A tyrosine sits midway along a helix of our target, with greasy side chains and lysines for neighbours, so a binder arriving here meets both oil and charge. The target is a beta-lactamase-inhibitor-like, PepSY-like protein from Mucilaginibacter, and the binder is a 92-residue helical minibinder. All structures and outcomes here are computed, not measured.

The target sequence: MKILLMLALLCGLPYCLKAQDPTLGKTKEQIRALIKPNSGIKLSAGESSDTLSMDGGLQTVMYYKNNICYTSKSVMPLKYIDYVTKKMTADSYKKVSDSVWLTSSGKIKVEITVDKNRQQFFVKTSLAGAGNPD

The starting binder: DDDGRLVLRLRLEPLGFAVYDYARRRRGDDGDDDDDVYRAAERLVDSLTYAIDSGDPAAADDIISEVDDPALRHRLRTIVEQILAVRREAAQ

Predicted complex (target, then binder):
């Protein structure tokens, strides 16, 4: 524990695991161009959605309207729900209901739903006020 | 910059979950609550992420060497090497 704390102080800023979704607002073409064949990410293209699959049973589905990603939905093993929700709290997301969070700016809405039968949970991220009611 | 972060984030999710599992197994009975487990895991992940983003594999290896689970060390090295390879290809 002490050694990990010392290393964290030496290494500086957290970058990539803040609760941000870098897909919202991007075009289908922009997202697909980022997924290279040997990246460990498998792209399955659809008419109005794309599915990214990674090892460990992780999937992310991007949904498009007018070629723009307006929501994404990640599928995760249920055992990680506490880690994910603690990270959202640490990133100053405000819980507005049992299953819904907003960023502090109110620009991004995150909805968490659980499938106990499959032992999975879903993290659905969307732009608040992007033409969809909350 | 933002485009590179999409690929990095998608590859880091398995890393973050693996580190969280490790931190949870190491949870002590005394004084360690869910926030302490989360923070221990996030510190390790953030350190690895910074080393990866800086293109510093030696720093990443130093961080991984402090993990006292050989199977987890191997998995972390494999994931870090995969991420660095993707970043090198993106730079070409």

That tyrosine is target Y83, and the binder meets it with F17 and Y20 from helix 1 and Y38 from helix 2. Every substitution below is in the binder. Each mutant is built from, and compared with, the best sequence so far, which we call the working design.

If the budget covers only mutants that improve binding, does F17->V + S47->R + Y50->P qualify?

Result: It doesn't; predicted binding falls sharply.

Binder F17 lies against target L58, M76, Y80, Y83 and V84, a broad hydrophobic patch that valine may be too small to cover. In helix 2, S47 only grazes target L7 and Y50 has no lasting partner, though proline there could disturb the helix. The mutant has no reliable bound structure, and the blame cannot be divided.

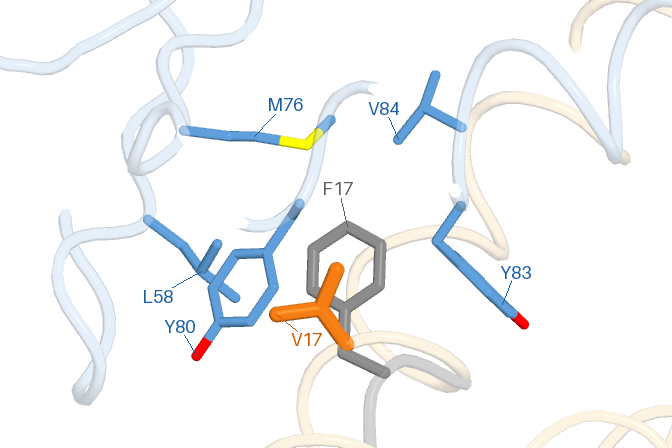
F17->V, with the old side chain in gray, the new one in orange and target L58, M76, Y80, Y83 and V84 in blue. Only one of the repeated predictions is pictured each time, with dashes for its possible hydrogen bonds; the text goes by what most predictions agree on, which may be fewer bonds.

Is binding lower or higher after L10->V + G16->L + D21->Y?

Result: Much lower, by prediction.

All three sit in helix 1. Binder L10 rests on target I41 and M54, G16 skims target Y83, and D21 makes a salt bridge to target K79 and a hydrogen bond to Y80. Shortening the leucine, crowding the glycine's spot or removing the charge could each explain why no convincing complex forms.

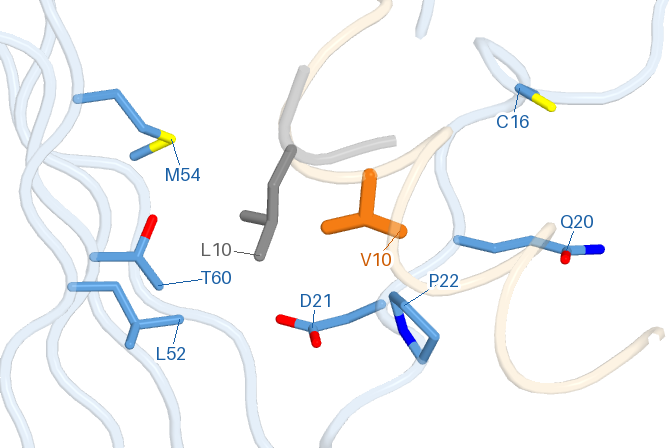
L10->V, overlaid on the earlier design's pose, with target residues including P22, L52, M54 and T60.

What does F17->I + E89->D do to affinity for the target?

Result: It lowers predicted affinity severely.

The binder's placement becomes uncertain. Its E89, in helix 4, hardly reaches target K36, so suspicion falls on position 17. Isoleucine is hydrophobic, but its branched shape is probably a poor stand-in for a flat ring beside target Y80 and Y83.

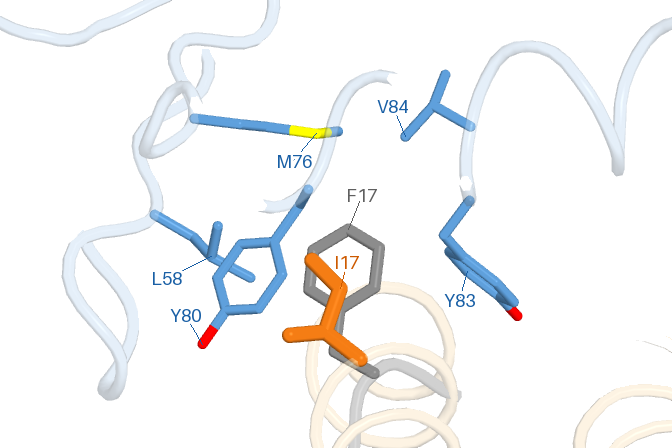
F17->I beside target L58, M76, Y80, Y83 and V84.

Does V7->P + D21->S + E89->K earn a place on a budget reserved for better binders?

Result: No; modelled binding drops a long way.

Binder V7, early in helix 1, leans on target L34, while E89 is peripheral. Serine at 21 is short and neutral, so it cannot keep the salt bridge to target K79. That is a plausible cost, but there is no trustworthy pose to check it against.

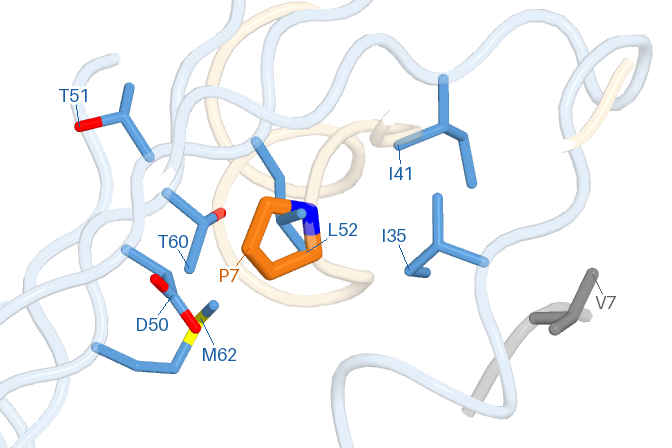
V7->P, placed on the earlier design's pose, with target residues including I35, I41 and L52.

Does binding end up lower or higher with R9->E + D21->S?

Result: Far lower in the prediction.

Binder R9 lies on target P22, and glutamate reverses its charge. Serine again removes the acid facing target K79, and again no dependable complex emerges. The repeat points toward binder D21, although neither mutant isolates it.

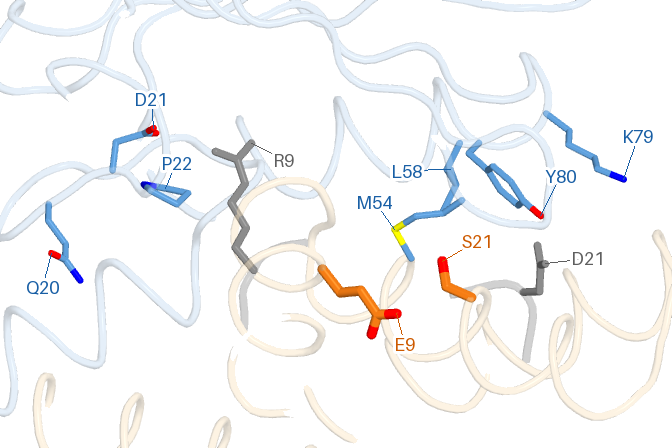
R9->E + D21->S, with target residues including P22, K79 and Y80.

How does D21->R + S47->N + V86->I affect affinity?

Result: Computed affinity falls steeply.

Arginine puts a positive charge where the binder faces target K79, which could turn attraction into repulsion. The other changes look milder: S47 is marginal, and V86, on helix 4 against target S39, grows by one carbon. No clear binding mode remains to confirm this reading.

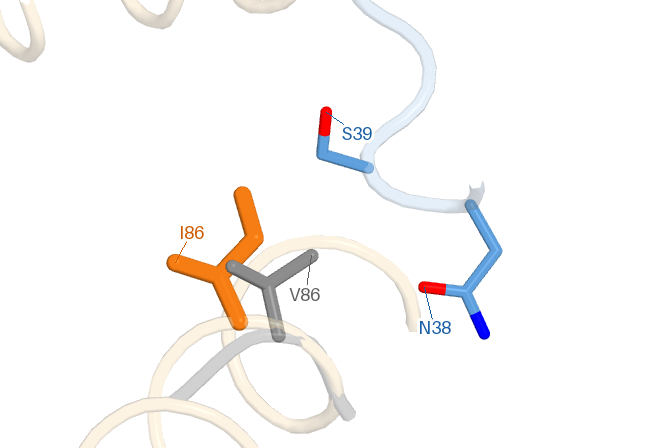
V86->I, superimposed on the earlier design's pose, near target N38 and S39.

Is L10->V + F17->Y + Y50->T worth paying for, if only improvements count?

Result: It isn't; expected binding is much weaker.

Tyrosine keeps the ring at 17 but brings a polar hydroxyl toward the patch around target L58 and M76. Valine shortens the reach toward target I41 and M54, and threonine replaces a ring with no regular target contact. The pose is unresolved, so any of them may contribute.

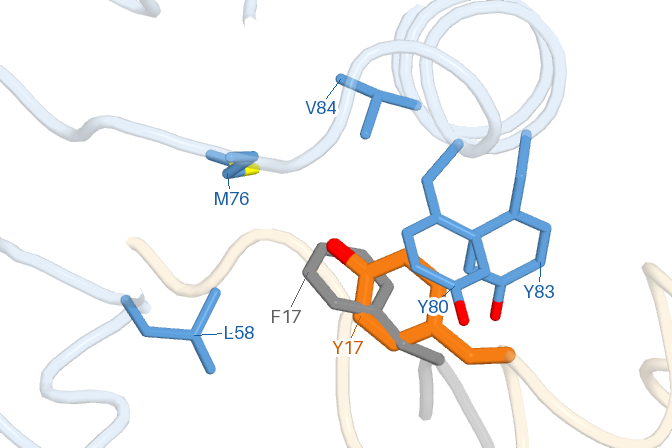
F17->Y among target L58, M76, Y80, Y83 and V84.

Is binding weaker or stronger after L10->V + Y20->I + V86->L?

Result: It is predicted to be far weaker.

The binder gives up the Y20 ring that lies on target Y83, alters its contact with target S39, and finds no settled position. Every mutant carrying L10->V has fared badly, perhaps because valine is shorter and less comfortable in a helix, but it always has company. The working design is still the starting sequence.

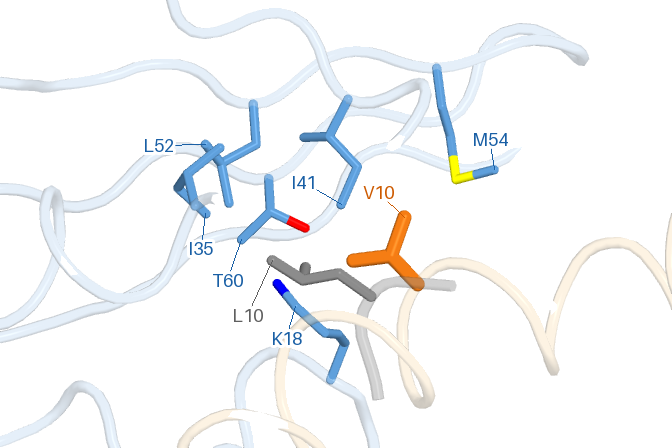
L10->V, with target residues including I35, I41, L52 and M54.

What happens to affinity with R9->Y + R11->L + P14->R?

Result: Predicted affinity rises, and all three substitutions enter the working design.

Binder R11 had a salt bridge to target D55 and a hydrogen bond to the S39 backbone, and leucine loses both. But R14 now pairs with target D55 and lies along M54 and L58, where proline reached only L58. Binder Y9 spreads from target P22 onto target Q20 and D21.

The pose shifts, bringing binder R5 onto target P22 and taking V86 off target S39. The relocated salt bridge, the wider aromatic contact and the removal of a mid-helix proline may all help.

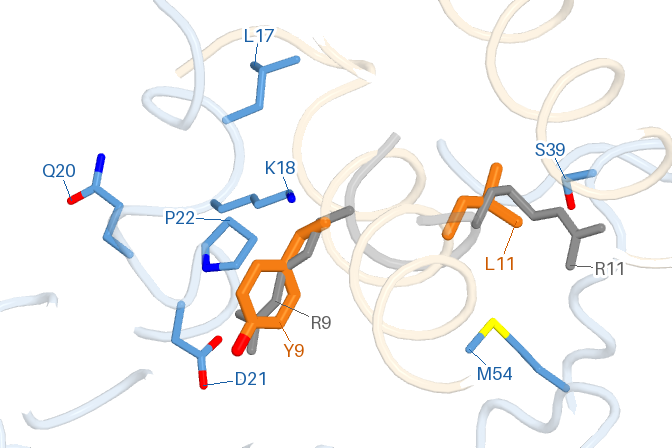
R9->Y + R11->L, with target residues including Q20, D21, P22, S39 and M54.

Would F17->R + D21->E + R87->E pass an improvements-only budget?

Result: It wouldn't; computed binding plunges.

Arginine brings a charge to the hydrophobic patch around target M76, where burial is likely to be costly. Glutamate keeps the charge facing target K79 but lengthens the side chain, and binder R87, in helix 4, has no consistent target partner to lose. Without a credible pose, position 17 is only the leading suspect.

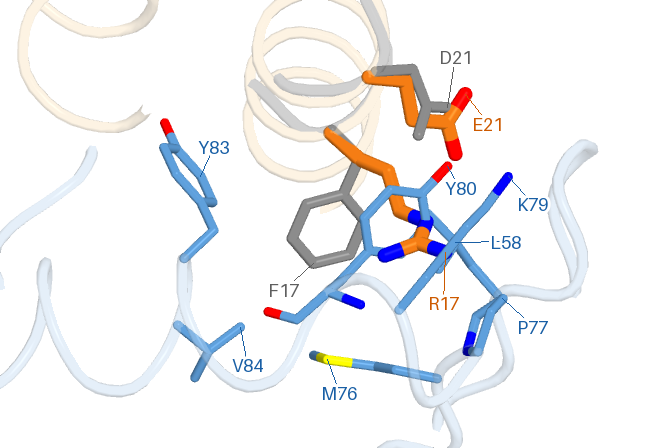
F17->R + D21->E, laid over the earlier design's pose, with target residues including L58, M76, K79, Y80 and Y83.

Does Y38->F + Q82->R leave binding lower or higher?

Result: Neither; predicted binding is essentially the same, and the working design stands.

Binder F38 keeps the tyrosine's contacts with target Y83, K86 and K87 and adds A90, suggesting that the hydroxyl is dispensable. In helix 4, R82 hydrogen-bonds to the backbone of target S39, which glutamine simply rested against. Binder V7 also reaches that serine, with no evident net gain.

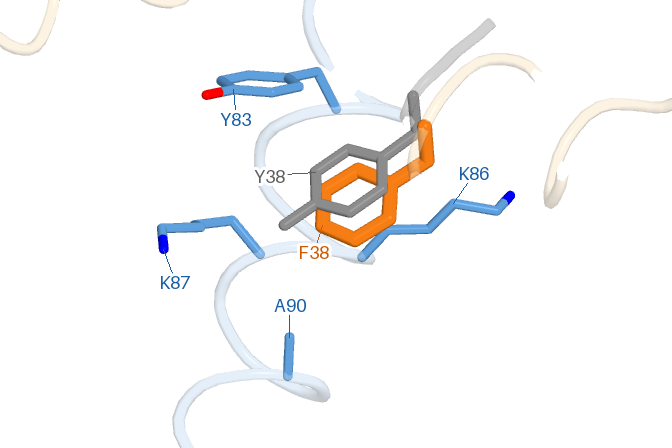
Y38->F against target Y83, K86, K87 and A90.

What does L6->A + Y38->M do to affinity?

Result: It greatly lowers modelled affinity.

Binder L6, near the start of helix 1, nestles among target P22, T23, L34 and L52, a space alanine probably cannot fill. Methionine replaces the rigid ring beside target Y83 with a flexible chain. Weakening two separate patches at once may be why no reliable complex appears.

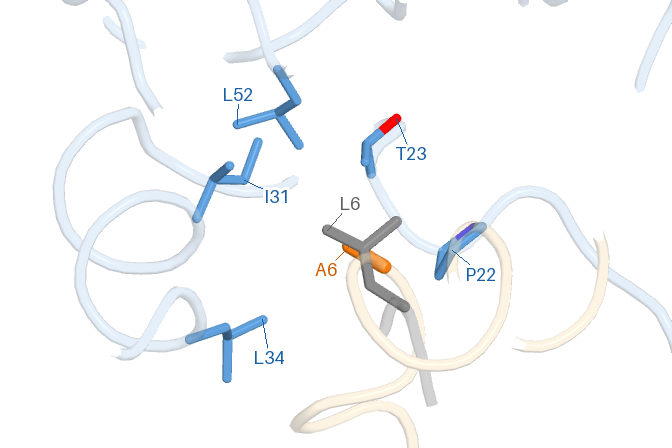
L6->A amid target P22, T23, I31, L34 and L52.

With money only for tighter binders, does V7->P + S54->R qualify?

Result: It qualifies; predicted binding goes up, and both substitutions are kept.

Binder V7 by now sits on target I35 and I41, whereas proline only brushes L34 and I41. Position 54, in helix 2, has no persistent target contact before or after. Binder L10 gains target L52, but the changed residues' own contacts do not explain the improvement. Proline is evidently tolerated this early in the helix, so the previous V7->P mutant probably suffered from its other substitutions or its different background.

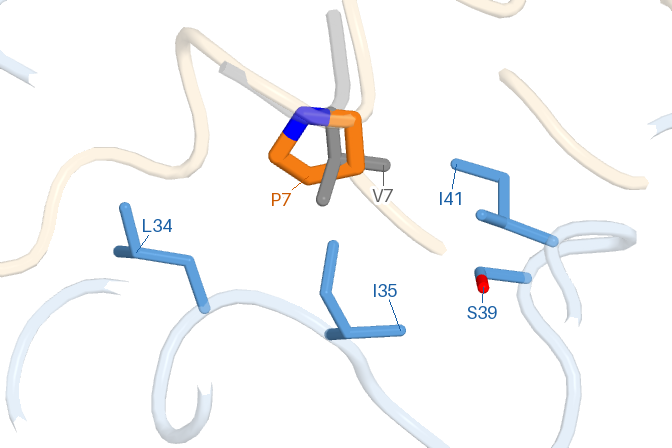
V7->P near target L34, I35, S39 and I41.

Which way does binding move after L12->V + F17->Y?

Result: Down, in the prediction, so neither is kept.

Binder Y17 touches the same target residues as phenylalanine. In helix 1, V12 trades a faint contact with target Y15 for packing against target L17, which binder T49 also reaches. The contacts show no obvious loss, so the cost may lie in placing a hydroxyl in a greasy patch, though V12 could share the blame.

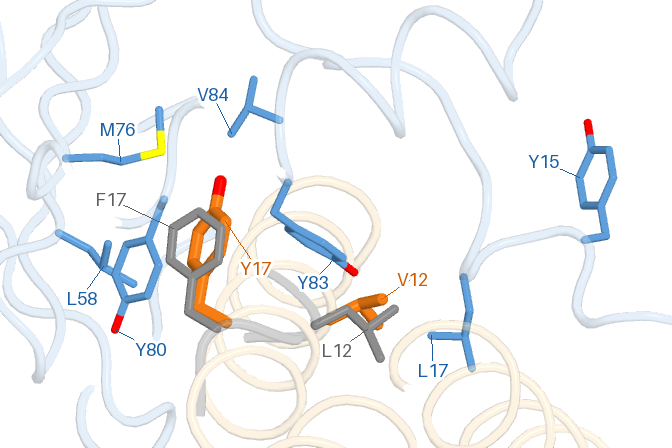
L12->V + F17->Y, with target Y15, L17, L58, M76, Y80, Y83 and V84.

What is the effect of L11->Y + Y20->F + Q82->K on affinity?

Result: Expected affinity falls, and the working design is unchanged.

Binder Y11 settles onto target S39, I41 and M54, which leucine only skimmed, and hydrogen-bonds to the S39 backbone. F20 keeps target Y80 and Y83, while K82 loosens the contact with target S39.

The pose shifts and picks up contacts near the binder's N-terminus. However, binder L10 leaves target L52, and E42 loses its hydrogen bond to target Y83 and its salt bridge to K87. The local gains seem to cost more elsewhere.

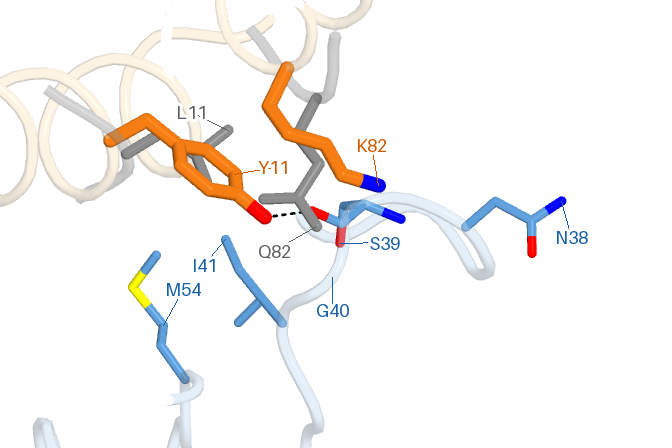
L11->Y + Q82->K beside target N38, S39, G40, I41 and M54.

Does L12->Q + V45->L + E89->D make the cut, if only gains are funded?

Result: It does; modelled binding improves, and all three are carried forward.

Binder Q12 lies against target C16, where leucine only grazed target Y15. Position 45 stays at the fringe of target Y83, although leucine may suit helix 2 better than valine. The shorter D89 eases away from target K36. These contact changes are modest and do not single out a cause.

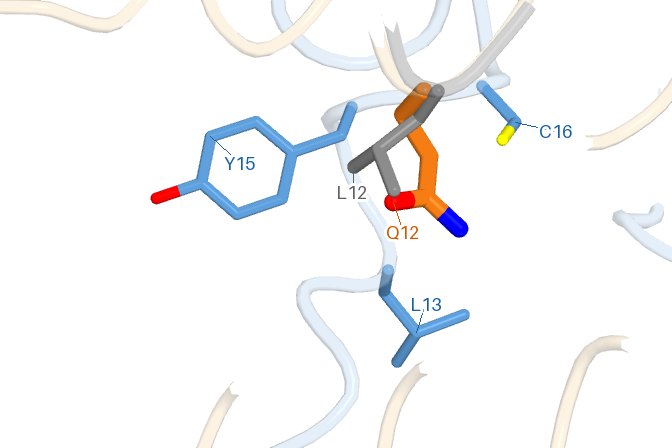
L12->Q next to target L13, Y15 and C16.

That mutant is the best design overall, and is predicted to bind far better than the start. It carries V7->P + R9->Y + R11->L + L12->Q + P14->R + V45->L + S54->R + E89->D.

The final binder: DDDGRLPLYLLQERLGFAVYDYARRRRGDDGDDDDDVYRAAERLLDSLTYAIDRGDPAAADDIISEVDDPALRHRLRTIVEQILAVRRDAAQ

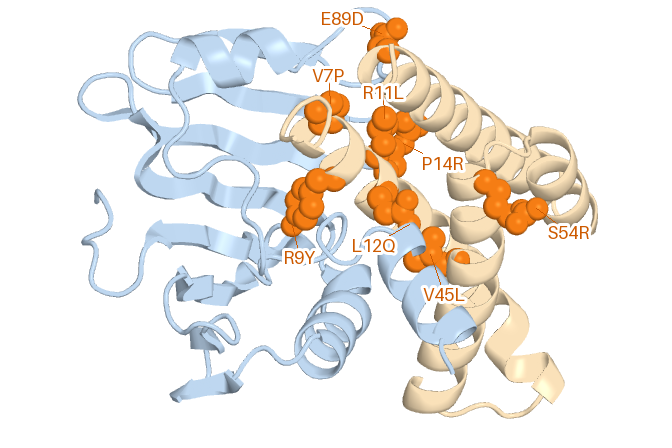
The whole final complex, with the target in pale blue, the binder in pale orange and side chains that differ from the start as orange spheres.

So what does this target want? Every mutant combines substitutions, so the lessons for single positions are inferences. The predictions favor a hydrophobic stripe along binder helix 1: leucine at 6 for target P22, L34 and L52, leucine at 10 for target I41, L52 and M54, and phenylalanine at 17 for the patch running from target L58 to Y83. They also favor aromatic rings at binder 20 and 38, flanking target Y83, with either tyrosine or phenylalanine serving at 38.

Around that core, they favor matched charges: binder R14 with target D55, and binder D21, D35 and E42 with target K79, K86 and K87, respectively. Binder Y9 and Q12 extend the interface onto the target loop bearing C16 and P22.

The changes to avoid, on this evidence, are shrinking binder L6 or L10, replacing F17 or D21, and removing the rings at 20 or 38. Extra contacts at the rim also appear to be a poor trade when they pull the binder away from target L52 and K87.